Nanobody variants against a Halarchaeum heavy-metal-associated domain

The target is a heavy-metal-associated domain-containing protein from Halarchaeum.

Target sequence: MSYTSSRDDAAYERFELSVAGLEAAEESRVAQRVERAPGVREVRPDAAAGVVTLVAEGEVAVGDAEWILETAGYPVE

Starting nanobody, numbered sequentially rather than by an antibody convention: QVQLQESGGGLVQAGGSLRLSCAASGRTSNIIRMGWFRQAPGKEREFVAAIIVSSGYTNYADSVKGRFTISRDNAKNTVYLQMNSLKPEDTAVYYCAARVVDPNGRKSNYWGQGTQVTVSS

The two are predicted to dock like this:
Amino acid sequence: MSYTSSRDDAAYERFELSVAGLEAAEESRVAQRVERAPGVREVRPDAAAGVVTLVAEGEVAVGDAEWILETAGYPVE
Amino acid sequence: QVQLQESGGGLVQAGGSLRLSCAASGRTSNIIRMGWFRQAPGKEREFVAAIIVSSGYTNYADSVKGRFTISRDNAKNTVYLQMNSLKPEDTAVYYCAARVVDPNGRKSNYWGQGTQVTVSS
């Protein structure tokens, strides 16, 4: 049953970003930085796969997350 | 290629306001997003605000929501950051950024040199 967040759930999609140079020791720092992006709900870094998975409001939020990653030293492919 | 030039930084008392400008020149027709980042001494550069050129949609970092407004002049390749209710924690070098997508889909980022904002109590 949809309780209170049905718009929020419907507005969020899963996105996967390929990220160069991500290391396991940096995963928590990366997640903390990217979570600050507007419209980003969840961040799951995976250094072994070289990706960061986002649950976000769409391409605008993803674009902002990409800028944050790049300024933190993690170029998005 | 795109060149970005920031202006409008300076010294302001807490509670005050400043308006930053960023003028884009060069091959500006492919700019799809413009925005602002900032870097305080000893800290990492952090996202502040962004605007999508085609739609005017805006995003803000939580720390500046309700106080800062990003806008763009449609006739110019210029974006502004109106900063109200400034706090000492807003002290930083503010960098303009632009994201460009060429006709082949290649993405590039461009940065300005930065403008200093200092908020005194």

All structures and effects on binding described here are computed predictions, not laboratory measurements.

1. Y57I/S108H is predicted to be helpful relative to the starting nanobody and becomes the reference. The starting design has no reliably modelled placement on the target, and neither I57 in CDR2 nor H108 in CDR3 makes a consistent contact in the variant. The contacts therefore leave the gain unexplained.

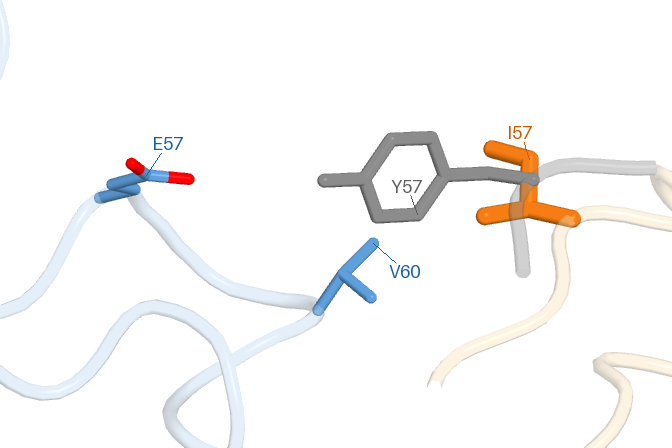
Y57I near target E57 and V60, with the old side chain in gray, the new one in orange and target residues in blue. Dashes in these pictures mark polar contacts in a single prediction; the description keeps to bonds found in a majority of the models.

2. G35H, in CDR1, is predicted to be very harmful and is discarded. G35 only grazes target W67, and with histidine there the model cannot place the nanobody with confidence. Glycine probably leaves room for the large tryptophan ring that a histidine would crowd.

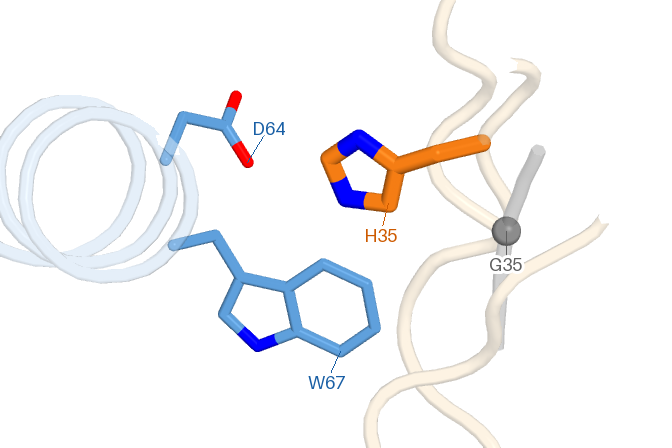
G35H with target D64 and W67.

3. The CDR3 replacement N109T is predicted to be helpful, giving a new reference. N109 hydrogen-bonds to target W67 and E70; threonine keeps the bond to W67 and packs against W67 and T71. Binder A50 also comes to rest on W67, while binder K107 loses its salt bridge to target E66. Threonine offers both a hydroxyl and a methyl group, and the added packing appears to outweigh the lost polar contacts.

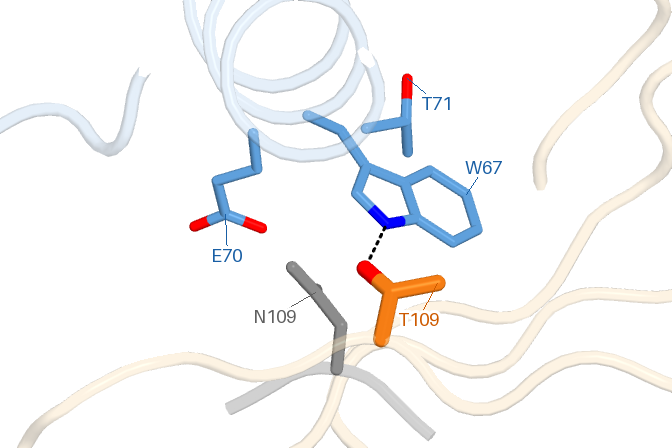
N109T with target W67, E70 and T71.

4. K107F, also in CDR3, is predicted to be harmless but no improvement, so the reference stands. The lysine only brushes target E70, whereas phenylalanine packs against it. A ring lying against a charged side chain seems to add little by itself.

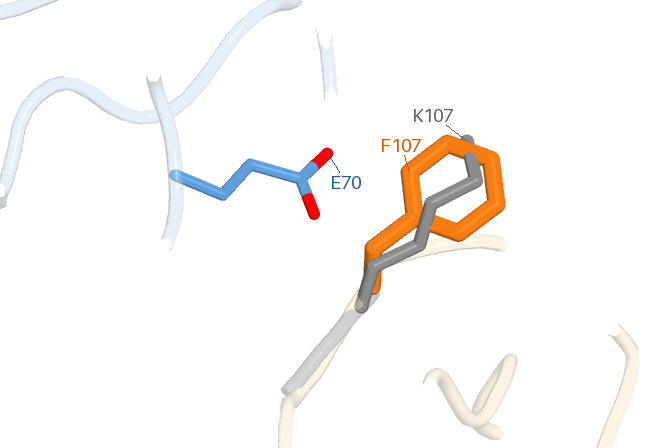
K107F with target E70.

5. The combination M34L/I52V/K107F is predicted to be helpful and is carried forward. In CDR1, L34 skims target W67 as methionine did; in CDR2, the shorter V52 has less contact with target V60 than isoleucine had; and F107 again packs on target E70. Binder R33 gains a hydrogen bond to the backbone of target V60. Since K107F alone was neutral, the other replacements probably contribute, perhaps by letting this arginine settle, but their effects cannot be separated.

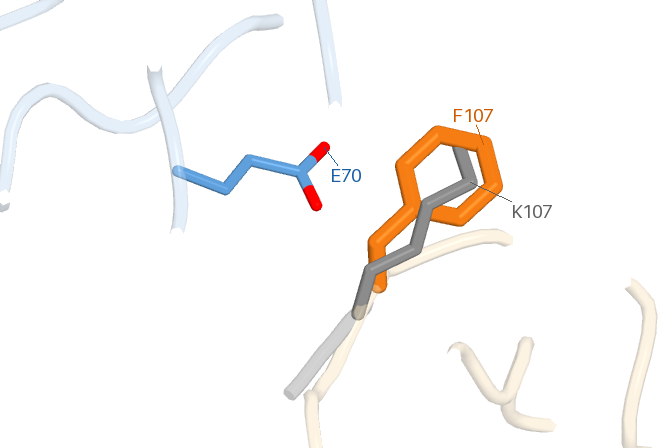
K107F, one replacement in this variant, with target E70.

6. For R99D in CDR3 the prediction is severely harmful, and arginine is retained. R99 forms salt bridges with target E66 and E70 and packs on W67; the aspartate variant has no dependable binding geometry. A short, negative side chain would probably be repelled by both glutamates and could not cover the tryptophan as arginine does.

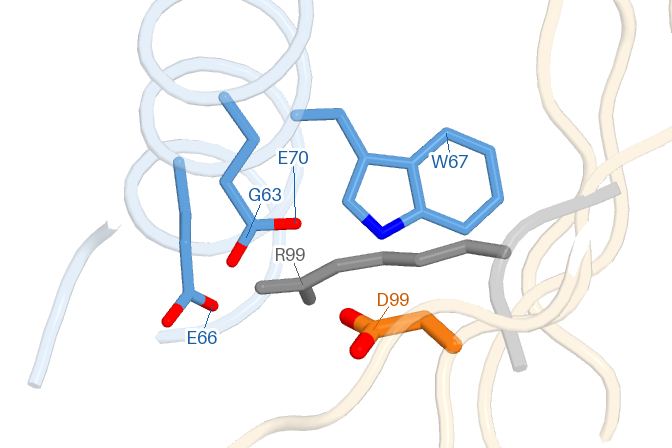
R99D with target G63, E66, W67 and E70.

7. R33Y/R99I is predicted to be highly harmful, leaving the reference unchanged. Binder R33, in CDR1, forms a salt bridge with target D64, hydrogen-bonds to the V60 backbone and packs on G63 and W67, while R99 pairs with target E66 and E70. Without the two arginines, no confident placement remains. Uncharged side chains cannot form these salt bridges, a likely cause, although the cost of each replacement is unknown.

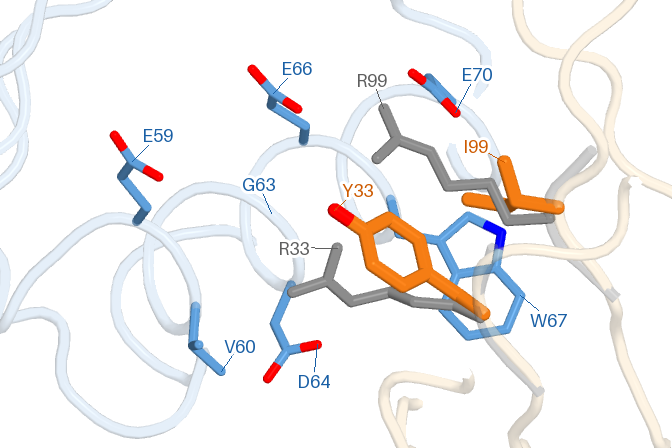
R33Y/R99I laid onto the reference pose, with target residues including V60, D64, E66, W67 and E70.

8. V101K/P103S is predicted to be neutral and is not adopted. Neither CDR3 position contacts the target consistently, before or after. This stretch of the loop seems to tolerate an added charge and the loss of a proline because it lies outside the interface.

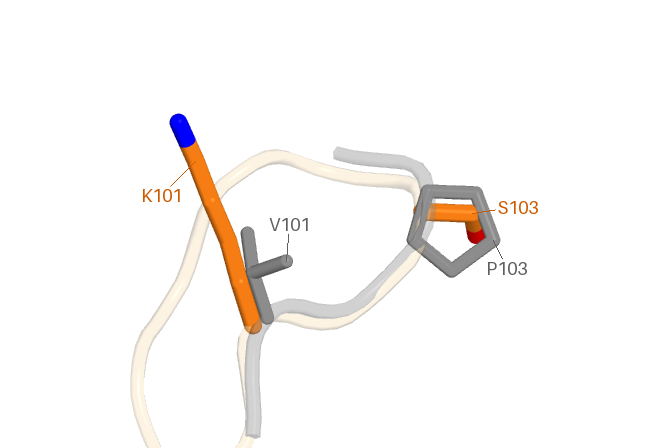
V101K/P103S, with no target residue close enough to be drawn.

9. A strongly harmful effect is predicted for R33F/A98L/T109R, which is rejected. Binder R33, A98 and T109 all meet target W67, though A98 in CDR3 does so only lightly, and the variant cannot be positioned reliably. Phenylalanine gives up the salt bridge to target D64, while leucine and arginine add bulk beside W67 and T71. Any of these could be responsible.

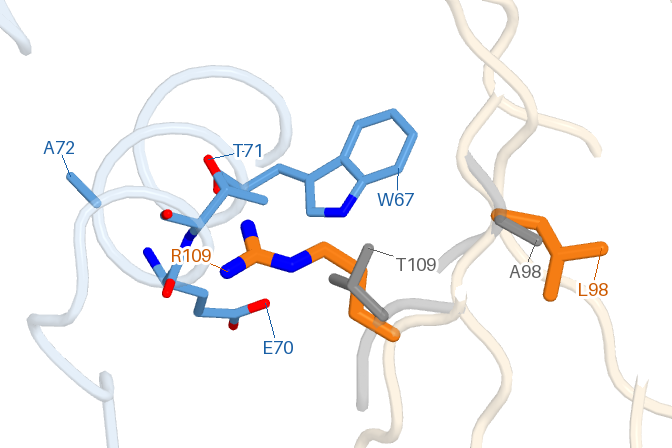
T109R and A98L laid onto the reference pose, with target W67, E70, T71 and A72.

10. R33H/I57F is likewise predicted to be very harmful and is set aside. In the reference, binder R33 bridges to target D64 and I57 now packs on target V60; the variant's placement is uncertain. Histidine is shorter than arginine and mostly uncharged at neutral pH, so it is probably a poor partner for D64. The larger ring at position 57 may also contribute.

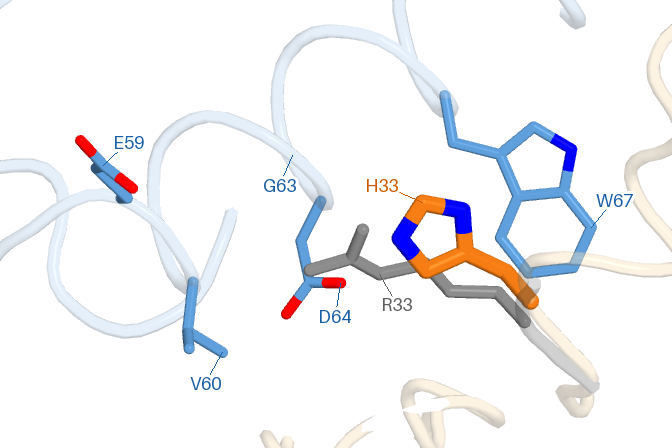
R33H with target residues including V60, G63, D64 and W67.

11. On its own, A97K in CDR3 is predicted to be severely harmful, so alanine stays. A97 packs against target W67, and lysine leaves the model without a credible complex. The target's acidic residues evidently do not make positive charge useful everywhere: this position probably offers a snug, nonpolar space unsuited to a long, charged chain.

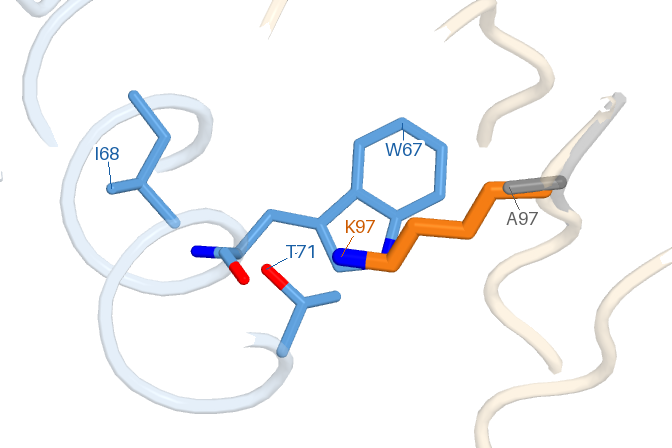
A97K laid onto the reference pose, with target W67, I68 and T71.

12. R99K/T109H is predicted to be highly harmful and is dropped. Binder R99 pairs with target E66 and E70, T109 fits against W67 and T71, and replacing both leaves no well-defined pose. Lysine keeps the charge but lacks arginine's flat, hydrogen-bonding guanidinium group, and histidine is bulkier than threonine. Either difference may matter, so this variant does not show whether lysine alone would serve.

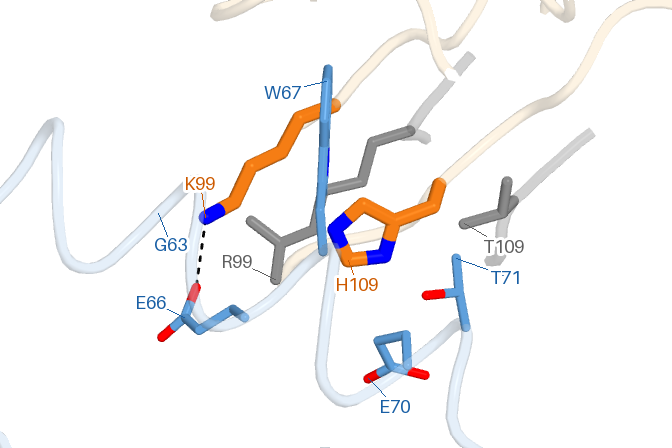
R99K/T109H with target G63, E66, W67, E70 and T71.

13. The prediction for I57T/V101K is harmless, with no gain to displace the reference. Binder T57 packs on target V60 as isoleucine does, and position 101 again has no persistent contact. Threonine shares isoleucine's branching near the backbone, which may be enough to preserve this packing.

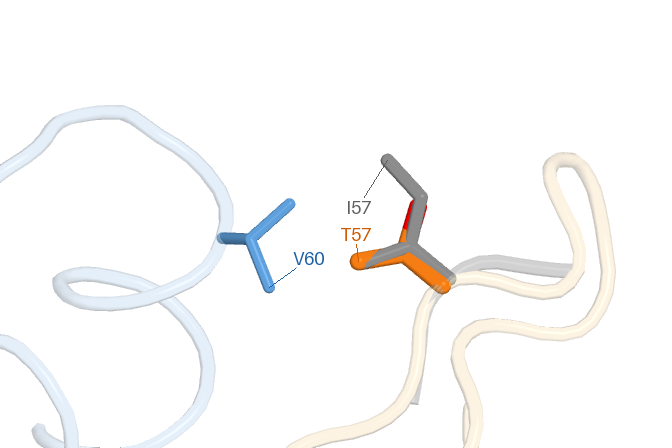
I57T with target V60.

14. The CDR2 pair V52Y/N59D is predicted to be strongly harmful and is not kept. Binder V52 lightly touches target V60, while N59 packs on target P38 and hydrogen-bonds to D64; the variant has no trustworthy placement. Aspartate would exchange a hydrogen-bond donor for a negative charge beside D64, and tyrosine may be too large next to V60. Both explanations remain plausible.

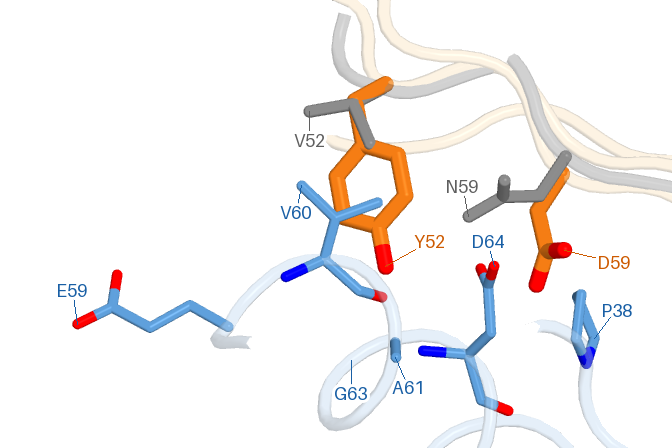
V52Y/N59D laid onto the reference pose, with target residues including P38, V60 and D64.

15. L34M/R99G/F107Y is predicted to be very harmful, and the reference holds. Binder M34 still grazes target W67, but G99 forfeits the salt bridges to E66 and E70 and scarcely reaches W67. Y107 packs across all three of these target residues and binder T109 gains a hydrogen bond to E70, while framework F47 loses its packing on target D64. The new contacts apparently cannot compensate, and the missing arginine is the likeliest cause, though it is not tested alone.

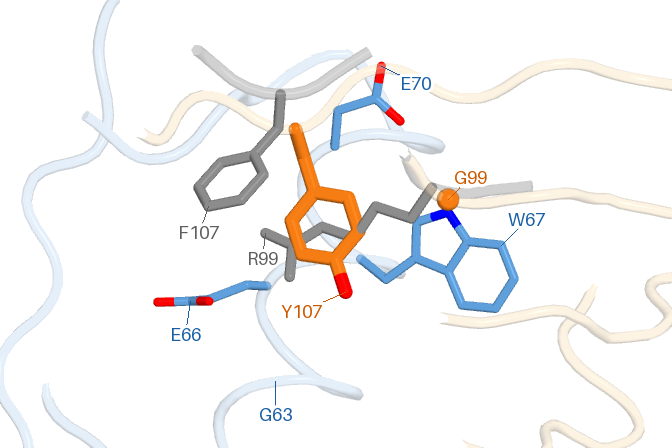
F107Y and R99G with target G63, E66, W67 and E70.

16. I32D/P103S is predicted to be helpful and becomes the reference. Neither position 32 in CDR1 nor position 103 in CDR3 has a lasting target contact before or after, and binder F107 stops packing on target E70. The contacts do not account for the gain. P103S was part of a neutral variant with V101K, which hints at a role for I32D without establishing one.

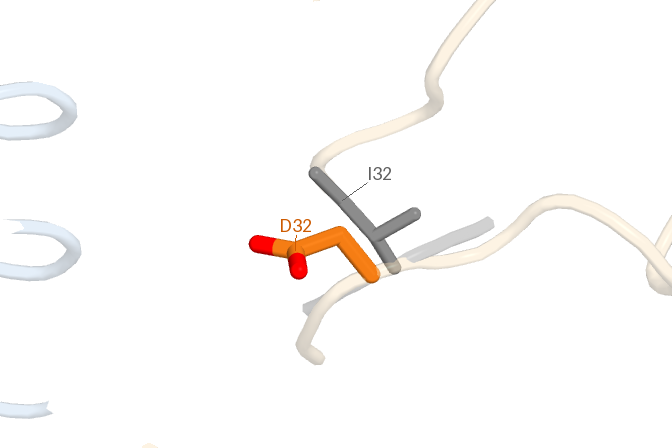
I32D, with no target residue close enough to be drawn.

The best design is that of variant 16, carrying I32D/M34L/I52V/Y57I/P103S/K107F/S108H/N109T. It is predicted to be a large improvement on the start, and its interface is modelled with confidence.

Final sequence: QVQLQESGGGLVQAGGSLRLSCAASGRTSNIDRLGWFRQAPGKEREFVAAIVVSSGITNYADSVKGRFTISRDNAKNTVYLQMNSLKPEDTAVYYCAARVVDSNGRFHTYWGQGTQVTVSS

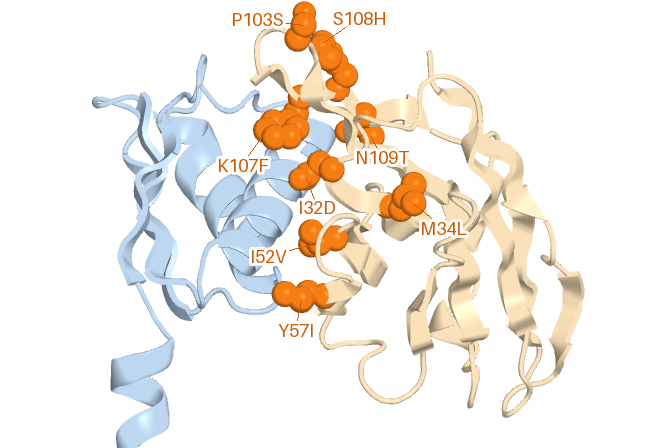
The final complex, with the target in pale blue, the binder in pale orange and side chains that differ from the start as orange spheres.

The predictions favor a binder that encloses target W67 and meets the acidic residues on the same helix with positive charge. Arginine is preferred at binder position 33, facing target D64 and the V60 backbone, and at position 99, facing E66 and E70. Every variant replacing either fares far worse, although only R99D is tested alone. Around W67, the predictions favor small residues at binder positions 35 and 97, alongside A50, and a threonine at 109 that both hydrogen-bonds and packs.

Binder N59 supplies a neutral hydrogen-bonding partner for target D64, and either isoleucine or threonine at position 57 covers target V60. The framework, untested by replacement, completes the modelled interface: binder F37 packs on target W67 and T71, W111 on T71, and F47 on P38, D64 and I68, while binder E44 and the R45 backbone engage the target's own R33. Binder positions 101 and 103 appear tolerant. The predictions argue against crowding W67, removing the two binder arginines that flank it, or placing negative charge opposite target E66, E70 and probably D64.